Stepwise mutation of a minibinder against a HalOD1 domain protein

The target was a HalOD1 output domain-containing protein from Natrialbaceae.

Target sequence: MSENECNEDASTDLKSFLRQDRAGYDPKTESYYAQYDVENSETLVTTVVRSVAAITGKTPVELDPLYTTIDPDALKQVLDNSRSDSTKQGSVSITFDFASCEITISCDGTMRIEPPDDAPPHRK

Starting binder: PNYYLNGVKYDKNGKPIDEEERERRLERKYPVKLILELYPEENGEYSEYFKKLMEKMLKESEKILKKYGYEVEIEKLN

Structure prediction before any mutation:
């Protein structure tokens, strides 16, 4: 019986991330995906930070503040502006680097996170 | 301690706090990317009207980011 739980905290946080509704990992693009609440953009910053922390195996306080990379108000305004005009025939997304991840947030409520090479393994 | 004068916040050295943050934003060198993705209709064709509408939305989003001091890179996907 093999109990290889030496990375239990990181594995537990990542498992919680992956259990979210419509969340997962795409091996073809080597990136994670999840959803955010388009009607409550106030939670977007928290969602980004918690997701990146879970994926990289760090705590949220170990990450640089998000605003040093992108102004949360600018991010919200772009997504709110794009959401009001979006239809089923297209979407606008914004991509930026945060904590060595490439993060893409779509106005349709999806979020994609491409982790750095030194992130914990997806599958063990 | 920080203080206020005429509604502007200053640090203990007399510098406006908001002005320093604004200057740091204007000196950012990492571009932010905007991506436009268009989906075809059921028959595999794209509406020219919808393309123009989405491109207008993209330009308004670029304007917002430039107002905040970002360099913007634009990518359009099929």
């Amino acid at each position: 019986m093999s109990e290889n739980e030496c990375n239990e905290d990181a594995s537990t946080d990542l498992k919680s991330f992956l259990r979210q509704d419509r969340a997962g990992y795409d091996p073809k693009t080597e990136s994670y995906y999840a959803q955010y609440d388009v009607e409550n953009s106030e939670t977007l910053v928290t969602t980004v930070v918690r997701s990146v922390a879970a994926i990289t195996g760090k705590t949220p306080v170990e990450l640089d503040p998000l605003y040093t990379t992108i102004d949360p108000d600018a991010l919200k305004q772009v997504l709110d502006n794009s959401r009001s005009d979006s239809t089923k025939q297209g979407s606008v997304s914004i991509t930026f680097d945060f904590a060595s991840c490439e993060i893409t947030i779509s106005c349709d409520g999806t979020m994609r996170i491409e982790p750095p090479d030194d992130a914990p393994p997806h599958r063990k | 301690p920080n203080y206020y004068l005429n509604g502007v916040k200053y640090d203990k050295n007399g510098k406006p706090i908001d002005e320093e943050e604004r200057e740091r934003r204007l000196e950012r060198k990492y571009p932010v990317k905007l991506i436009l993705e268009l989906y075809p209709e059921e028959n595999g064709e794209y509406s020219e009207y919808f393309k123009k509408l989405m491109e207008k939305m993209l330009k308004e989003s670029e304007k917002i980011l430039k107002k905040y001091g970002y360099e913007v890179e634009i990518e359009k996907l099929n």

All structures and binding outcomes here were computed, and none was measured.

Step 1 was M57R, in the binder's second helix, where Met57 lay against the target's Ser82 and Asp85. The predicted effect on binding was favorable, and this became the baseline. Arg57 formed a salt bridge with target Asp85 and a backbone hydrogen bond with Asn81. The binder's Leu53 and Met54 also reached Asp85, although hydrogen bonds to target Ser82 and Ser91 were lost. Pairing a positive side chain with the aspartate probably outweighed those losses.

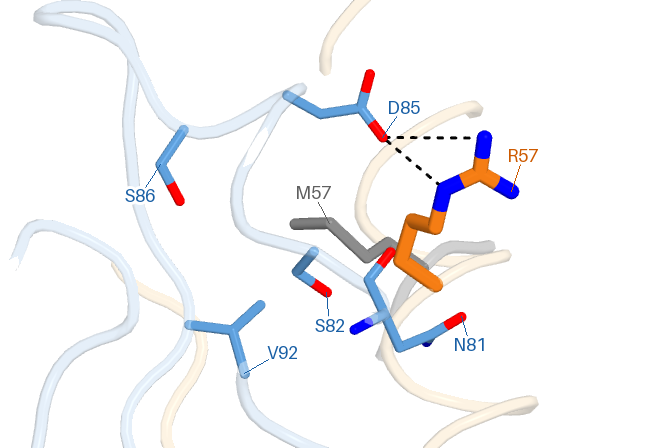
M57R beside target Asn81, Ser82 and Asp85, with the old side chain gray, the new one orange and target residues blue. Only one of the repeated predictions is pictured each time, with dashes for its possible hydrogen bonds; the text follows the consensus of the predictions, so the two can differ.

Step 2 was L38E, at a strand position where leucine only grazed the target's Gln89 and Gly90. Were it adopted, the target was expected to be held more weakly, so the baseline stood. Glutamate made the same marginal contacts, which left the drop unexplained.

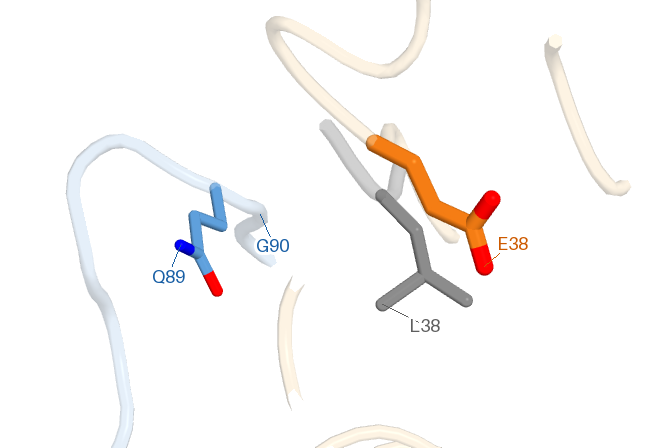
L38E beside target Gln89 and Gly90.

Step 3 was L65K, replacing a second-helix leucine that rested on the target's Val78 and Ile94. For this variant, predicted affinity fell far below the baseline, and it was discarded. No reliable bound arrangement emerged. The leucine had bridged a target helix and strand, and burying a charge between those greasy side chains would probably be costly.

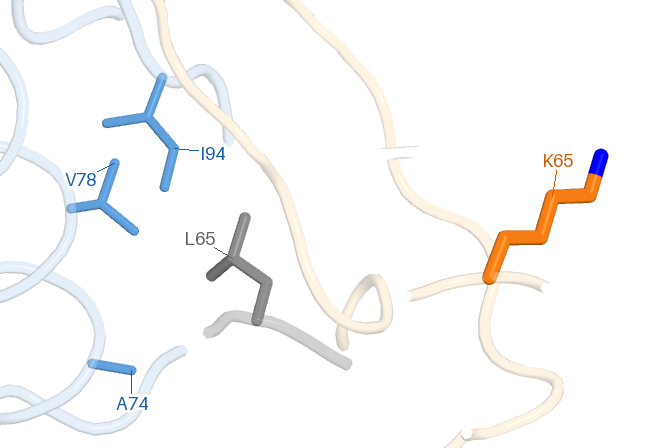
L65K overlaid on the earlier pose, with target Ala74, Val78 and Ile94.

Step 4 combined Y30W, F50L and Y70R. The binder's Tyr30 had no steady partner, Phe50 lay on target Gln89 and Gly90, and Tyr70 touched target Ile70 while hydrogen bonding to the Asp71 backbone. As for binding, the trio was predicted to hold more loosely and was dropped. The binder shifted: Trp30 brushed target Asp97, Leu50 kept only Gln89, and Arg70 bonded to the Thr69 backbone instead. Losing aromatic packing may have hurt, but no single mutation could be blamed.

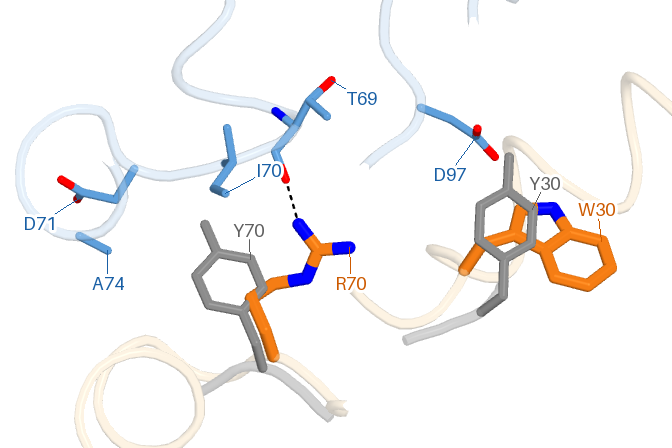
Y70R and Y30W with target Thr69, Ile70, Asp71 and Asp97.

Step 5 was I64M, where the second helix met the target's Gln77 and Val78. Introducing it left predicted affinity about unchanged, and isoleucine stayed. Met64 kept Gln77 but lost Val78, while binder Glu60 gained a hydrogen bond to target Asn81 and some packing disappeared elsewhere. The gains and losses may have cancelled.

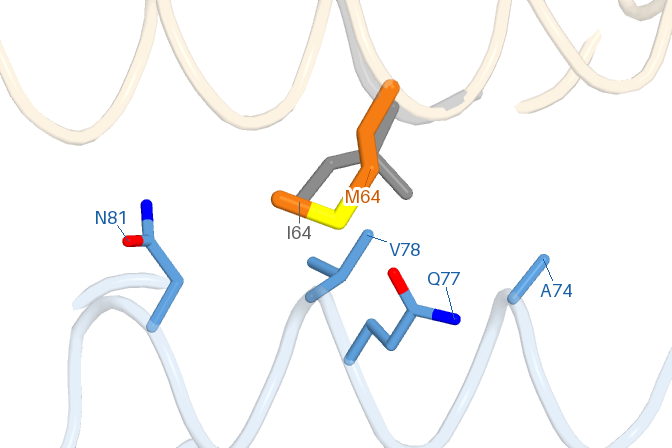
I64M with target Gln77, Val78 and Asn81.

Step 6 was K15Y, in a binder loop with no lasting target contact. With this mutation, modelled affinity was essentially preserved, and the baseline stood. Tyr15 found no partner either, and a new contact between binder Pro16 and target Tyr67 apparently added little.

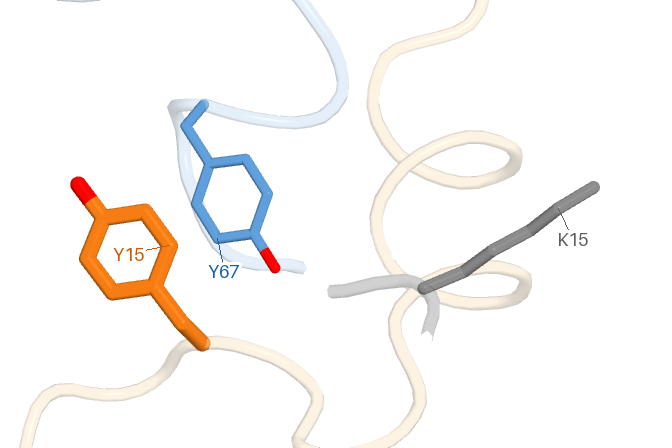
K15Y near target Tyr67, with the old binder overlaid on the new pose.

Step 7 was L34F, on the binder's strand, where leucine sat against the target's Ile94. The predicted effect was strongly unfavorable, so leucine remained. Phe34 actually reached more of the target, touching Val78, Val92 and Ile94, while binder Met54 lost target Ser91. The rigid ring may have crowded a space that suited leucine, a reminder that extra contacts need not mean a better fit.

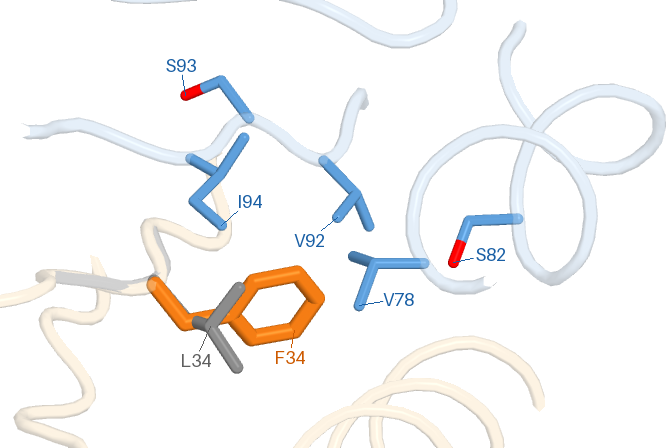
L34F with target Val78, Val92 and Ile94.

Step 8 made V32L, I35Y and E37H along the same strand. Val32 had touched target Ile94, while Ile35 and Glu37 paired backbone to backbone with target Ser93 and Ser91. If adopted, the set was predicted to hold the target more weakly, and it was left out. Both pairings survived in a shifted pose, Tyr35 added target Thr95, and Leu32 moved to target Ile70 and Phe96. Binder Arg25 also gained a salt bridge with target Asp71. The bulkier strand perhaps seated less well, though the contacts gave no clear cause.

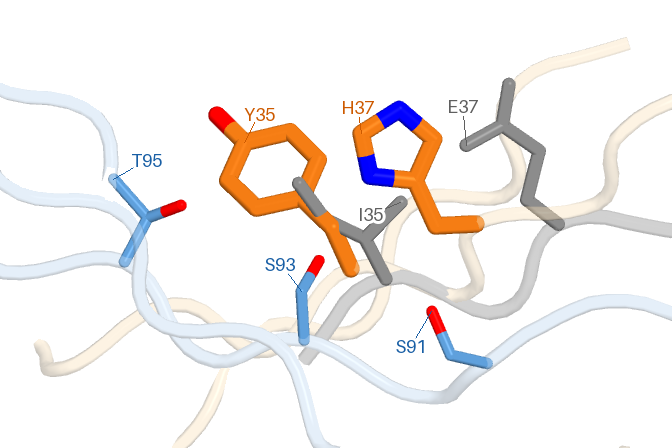
I35Y and E37H with target Ser91, Ser93 and Thr95.

Step 9 combined K33L, L34K and Y70R. Lys33 had paired with the backbone of target Thr95, Leu34 touched Ile94, and Tyr70 engaged Ile70 and Asp71. For this variant, computed affinity fell steeply, and the baseline was retained. The binder could not be placed with confidence. A charge facing target Ile94 was a plausible cause, but it was never tested alone.

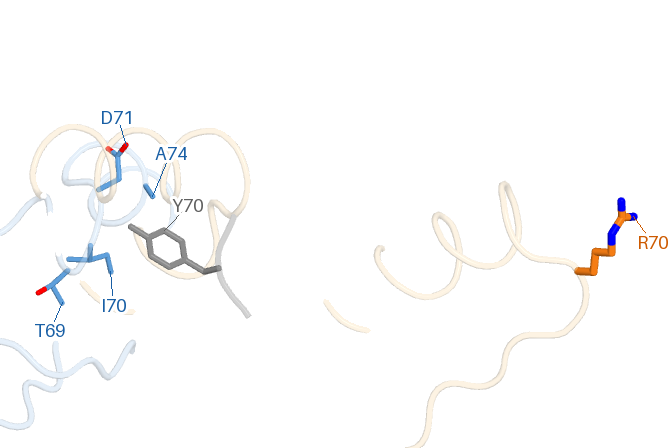
Y70R overlaid on the earlier pose, with target Thr69, Ile70 and Asp71.

Step 10 was L36Q, at a strand leucine in only light contact with the target's Ser91 and Val92. On this binder, the mutation was predicted to loosen binding greatly, and it was rejected. There was no dependable pose to inspect. Such light contacts hardly explained the loss; the leucine may have supported the binder's own hydrophobic packing and kept the strand in position.

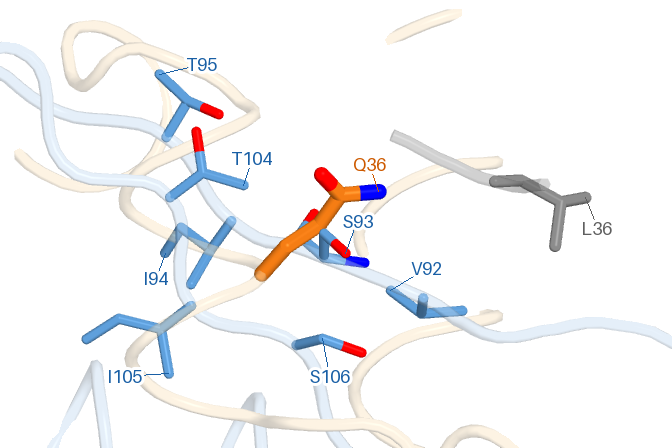
L36Q overlaid on the earlier pose, with target Val92, Ser93 and Ile94.

Step 11 was R24Q, in the binder's first helix, where arginine had no consistent target partner. Introducing glutamine left computed affinity much the same, so Arg24 stayed. The new side chain also made no steady contact, which probably explained the indifference.

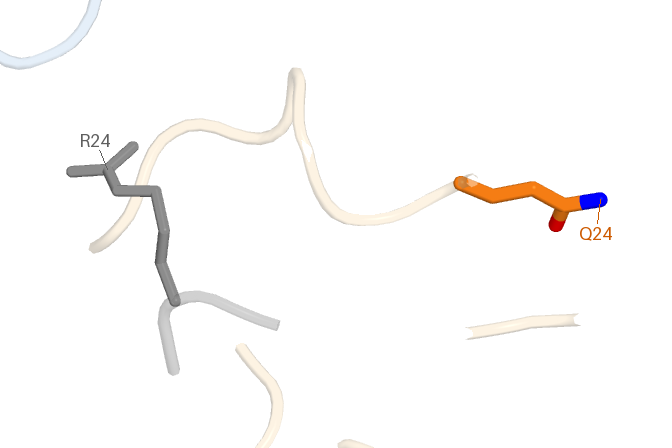
R24Q, with the old binder overlaid on the new pose and no target residue near enough to draw.

Step 12 combined L34Y, F50E and E60L. Leu34 had rested on target Ile94 and Phe50 on Gln89 and Gly90, while Glu60 skimmed Asn81. With these mutations, predicted affinity slipped a long way, and none was kept. In a shifted pose, Tyr34 only brushed target Ile94 and Thr95, Glu50 lay against Lys88, and Leu60 against Asn81. Binder Tyr39 lost its hold on target Gln89 and Gly90, while binder Tyr46 picked up Lys88 and Gln89. Trouble with a ring at position 34 would fit step 7, though the other mutations could have contributed.

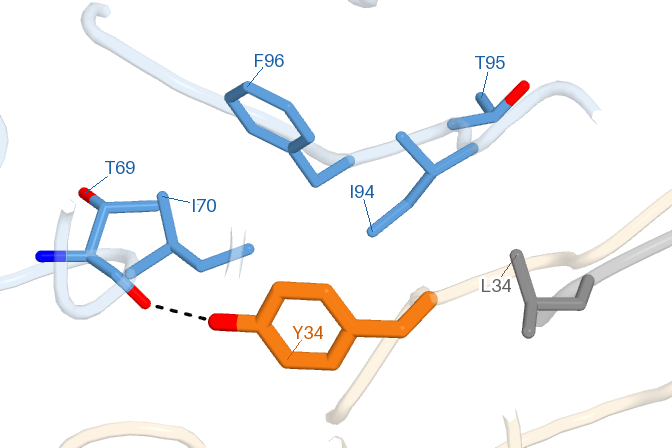
L34Y with target Ile94, Thr95 and Phe96, the old binder overlaid on the new pose.

Step 13 brought together L34Y, R57K and Y70I. Leu34 had touched target Ile94, Arg57 had engaged Asn81 and Asp85, and Tyr70 had held Ile70 and Asp71. The prediction was highly unfavorable, and the baseline stood. No trustworthy complex was obtained. Lysine preserved the positive charge, so suspicion fell more naturally on the other two mutations, without isolating either.

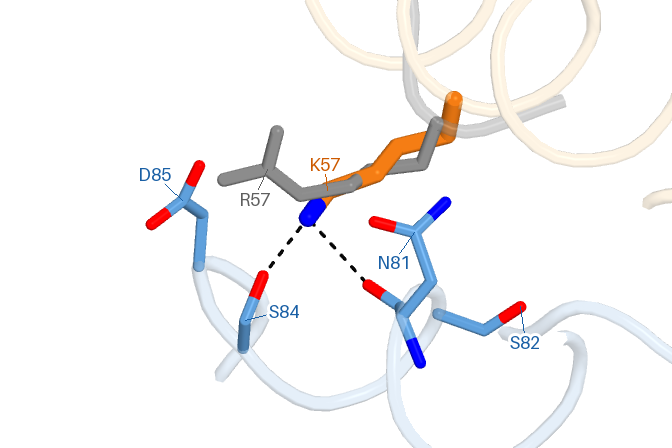
R57K with target Asn81, Ser82 and Asp85.

Step 14 was E37D, at a strand residue whose backbone paired with that of target Ser91. Were it adopted, the target was expected to be held about equally tightly, and glutamate stayed. Asp37 kept the pairing. Shortening the side chain probably mattered little because the interaction ran through the main chain.

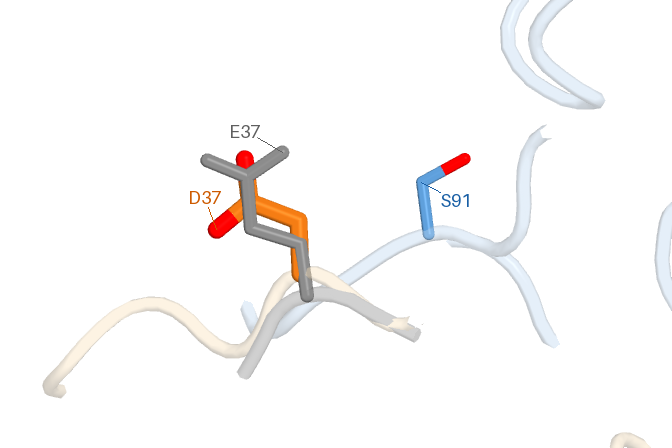
E37D beside target Ser91.

Step 15 was L36Y, returning to the leucine that grazed target Ser91 and Val92. For this variant, predicted affinity fell relative to the baseline, and it was set aside. Tyr36 brushed only Ser91, to which binder Tyr39 gained a hydrogen bond. Tyrosine cost less than glutamine had, suggesting that its ring partly replaced leucine's nonpolar bulk but fitted less well.

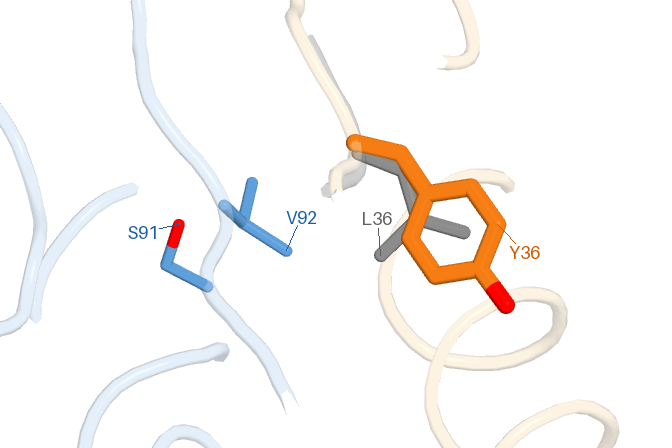
L36Y with target Ser91 and Val92.

Step 16 combined I35F, S47H and Y68T. Ile35 had paired with target Ser93, and the loop residue Ser47 just reached Gln89. Tyr68, on the second helix, spread across target Asp71, Asp73, Ala74 and Gln77, hydrogen bonding to the last. As for this set, modelled binding was far looser, and it was dropped. Phe35 kept the pairing and lay against target Ser93 and Thr95, His47 had no steady partner, and Thr68 scarcely reached Asp71 and Ala74. Losing the tyrosine's broad coverage seemed the likeliest cause, although it was not isolated.

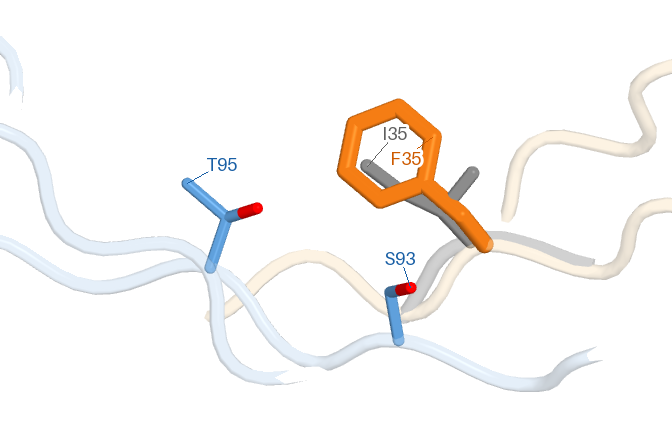
I35F with target Ser93 and Thr95.

Step 17 made I35A, R57L and I64T. Ile35 had paired with target Ser93, Arg57 engaged Asn81 and Asp85, and Ile64 touched Gln77 and Val78. Introducing them decreased predicted affinity, so the baseline remained. Ala35 and Thr64 kept their partners, but Leu57 touched only target Ser82, and binder Ser61 lost its hydrogen bond to Asn81. A cost from losing the salt bridge would agree with step 1, though the two smaller side chains might have shared the blame.

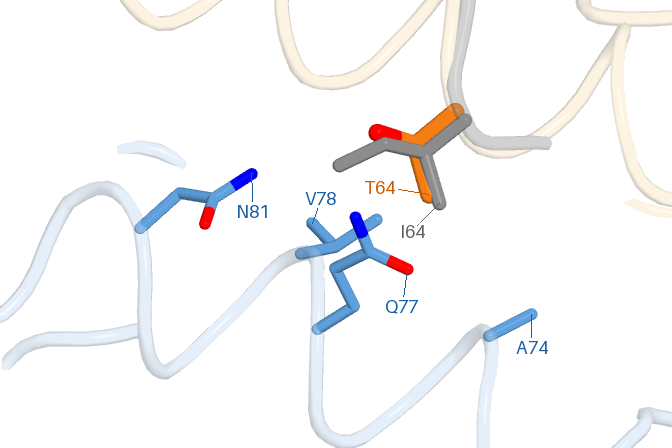
I64T with target Gln77, Val78 and Asn81.

Step 18 combined P1G at the binder's N terminus with Y30I and P31K, where a loop entered the strand. None of the old residues had steady target contacts. With these mutations, predicted affinity climbed, and all three joined the baseline. Ile30 only brushed target Thr69, and Gly1 and Lys31 had no regular partners. Elsewhere, binder Arg24 hydrogen bonded to the target's Thr68 backbone, Arg25 formed a salt bridge with Asp71, and Lys33 settled against Thr95. Remodelling the strand's entrance may have let the first helix approach, but no single mutation could take the credit.

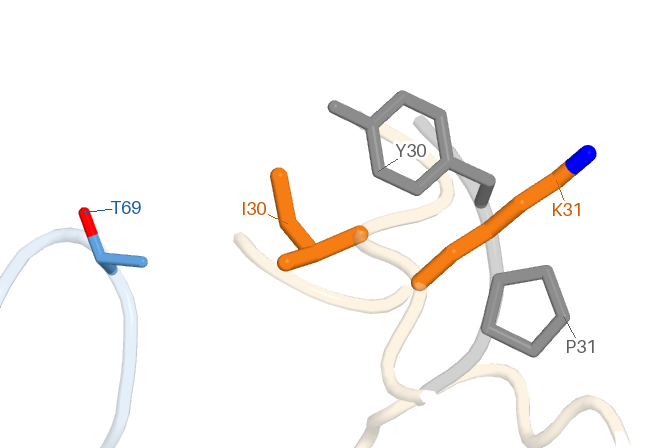
Y30I and P31K near target Thr69, with the old binder overlaid on the new pose.

Step 19 tried I64M on the new baseline, where Ile64 still touched target Gln77 and Val78. No appreciable effect on binding was predicted, and it was not kept. Met64 added target Ala74, and binder Tyr39, Leu58 and Glu60 gained contacts, but Arg24 lost its bond to target Thr68. As in step 5, either nonpolar side chain seemed adequate.

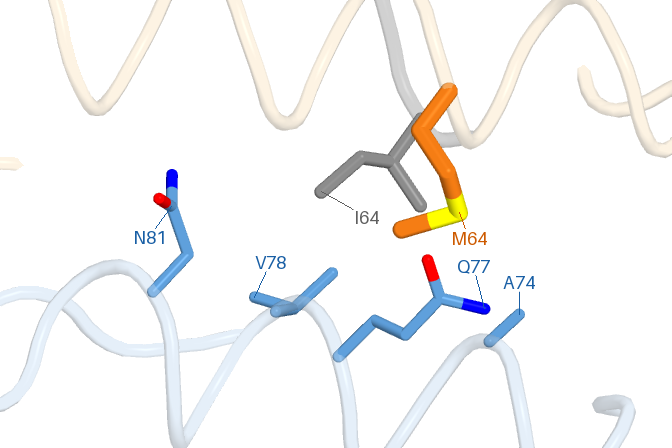
I64M with target Ala74, Gln77 and Val78.

The best design came from step 18 and carried P1G, Y30I, P31K and M57R. It was predicted to bind far better than the starting binder, with a confidently modelled interface.

Final binder: GNYYLNGVKYDKNGKPIDEEERERRLERKIKVKLILELYPEENGEYSEYFKKLMEKRLKESEKILKKYGYEVEIEKLN

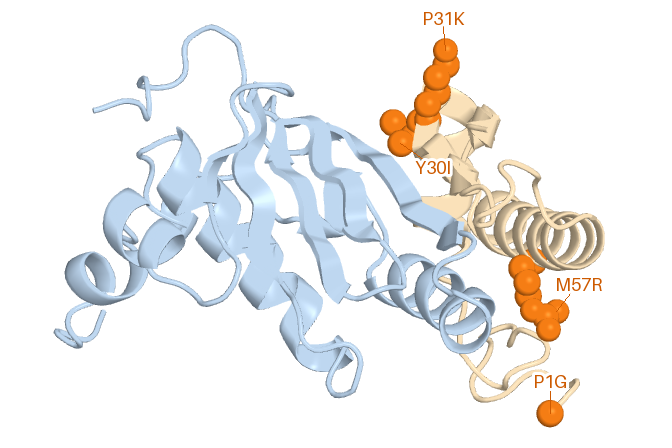
The whole final complex, with the target pale blue, the binder pale orange and side chains that differ from the start as orange spheres.

Overall, the predictions favored a binder strand paired with the target's Gln89 to Thr95 stretch through the backbones of binder positions 33, 35, 37 and 39, with a helix alongside. They favored leucine at binder positions 34 and 65, against the target's hydrophobic Ile94 and Val78 patch, and at 36 and 38 despite little direct contact. Arginine suited position 57, opposite target Asp85. Keeping the binder's aromatic Phe50, Tyr68 and Tyr70 also looked preferable, as did Ile30 and Lys31 together with Gly1, though that evidence came only from combined mutations.

Binder position 64 accepted isoleucine or methionine, and 37 accepted either acidic residue. The clearest things to avoid, according to the predictions, were lysine at 65, an aromatic ring at 34 and glutamine at 36, followed by tyrosine at 36 and glutamate at 38.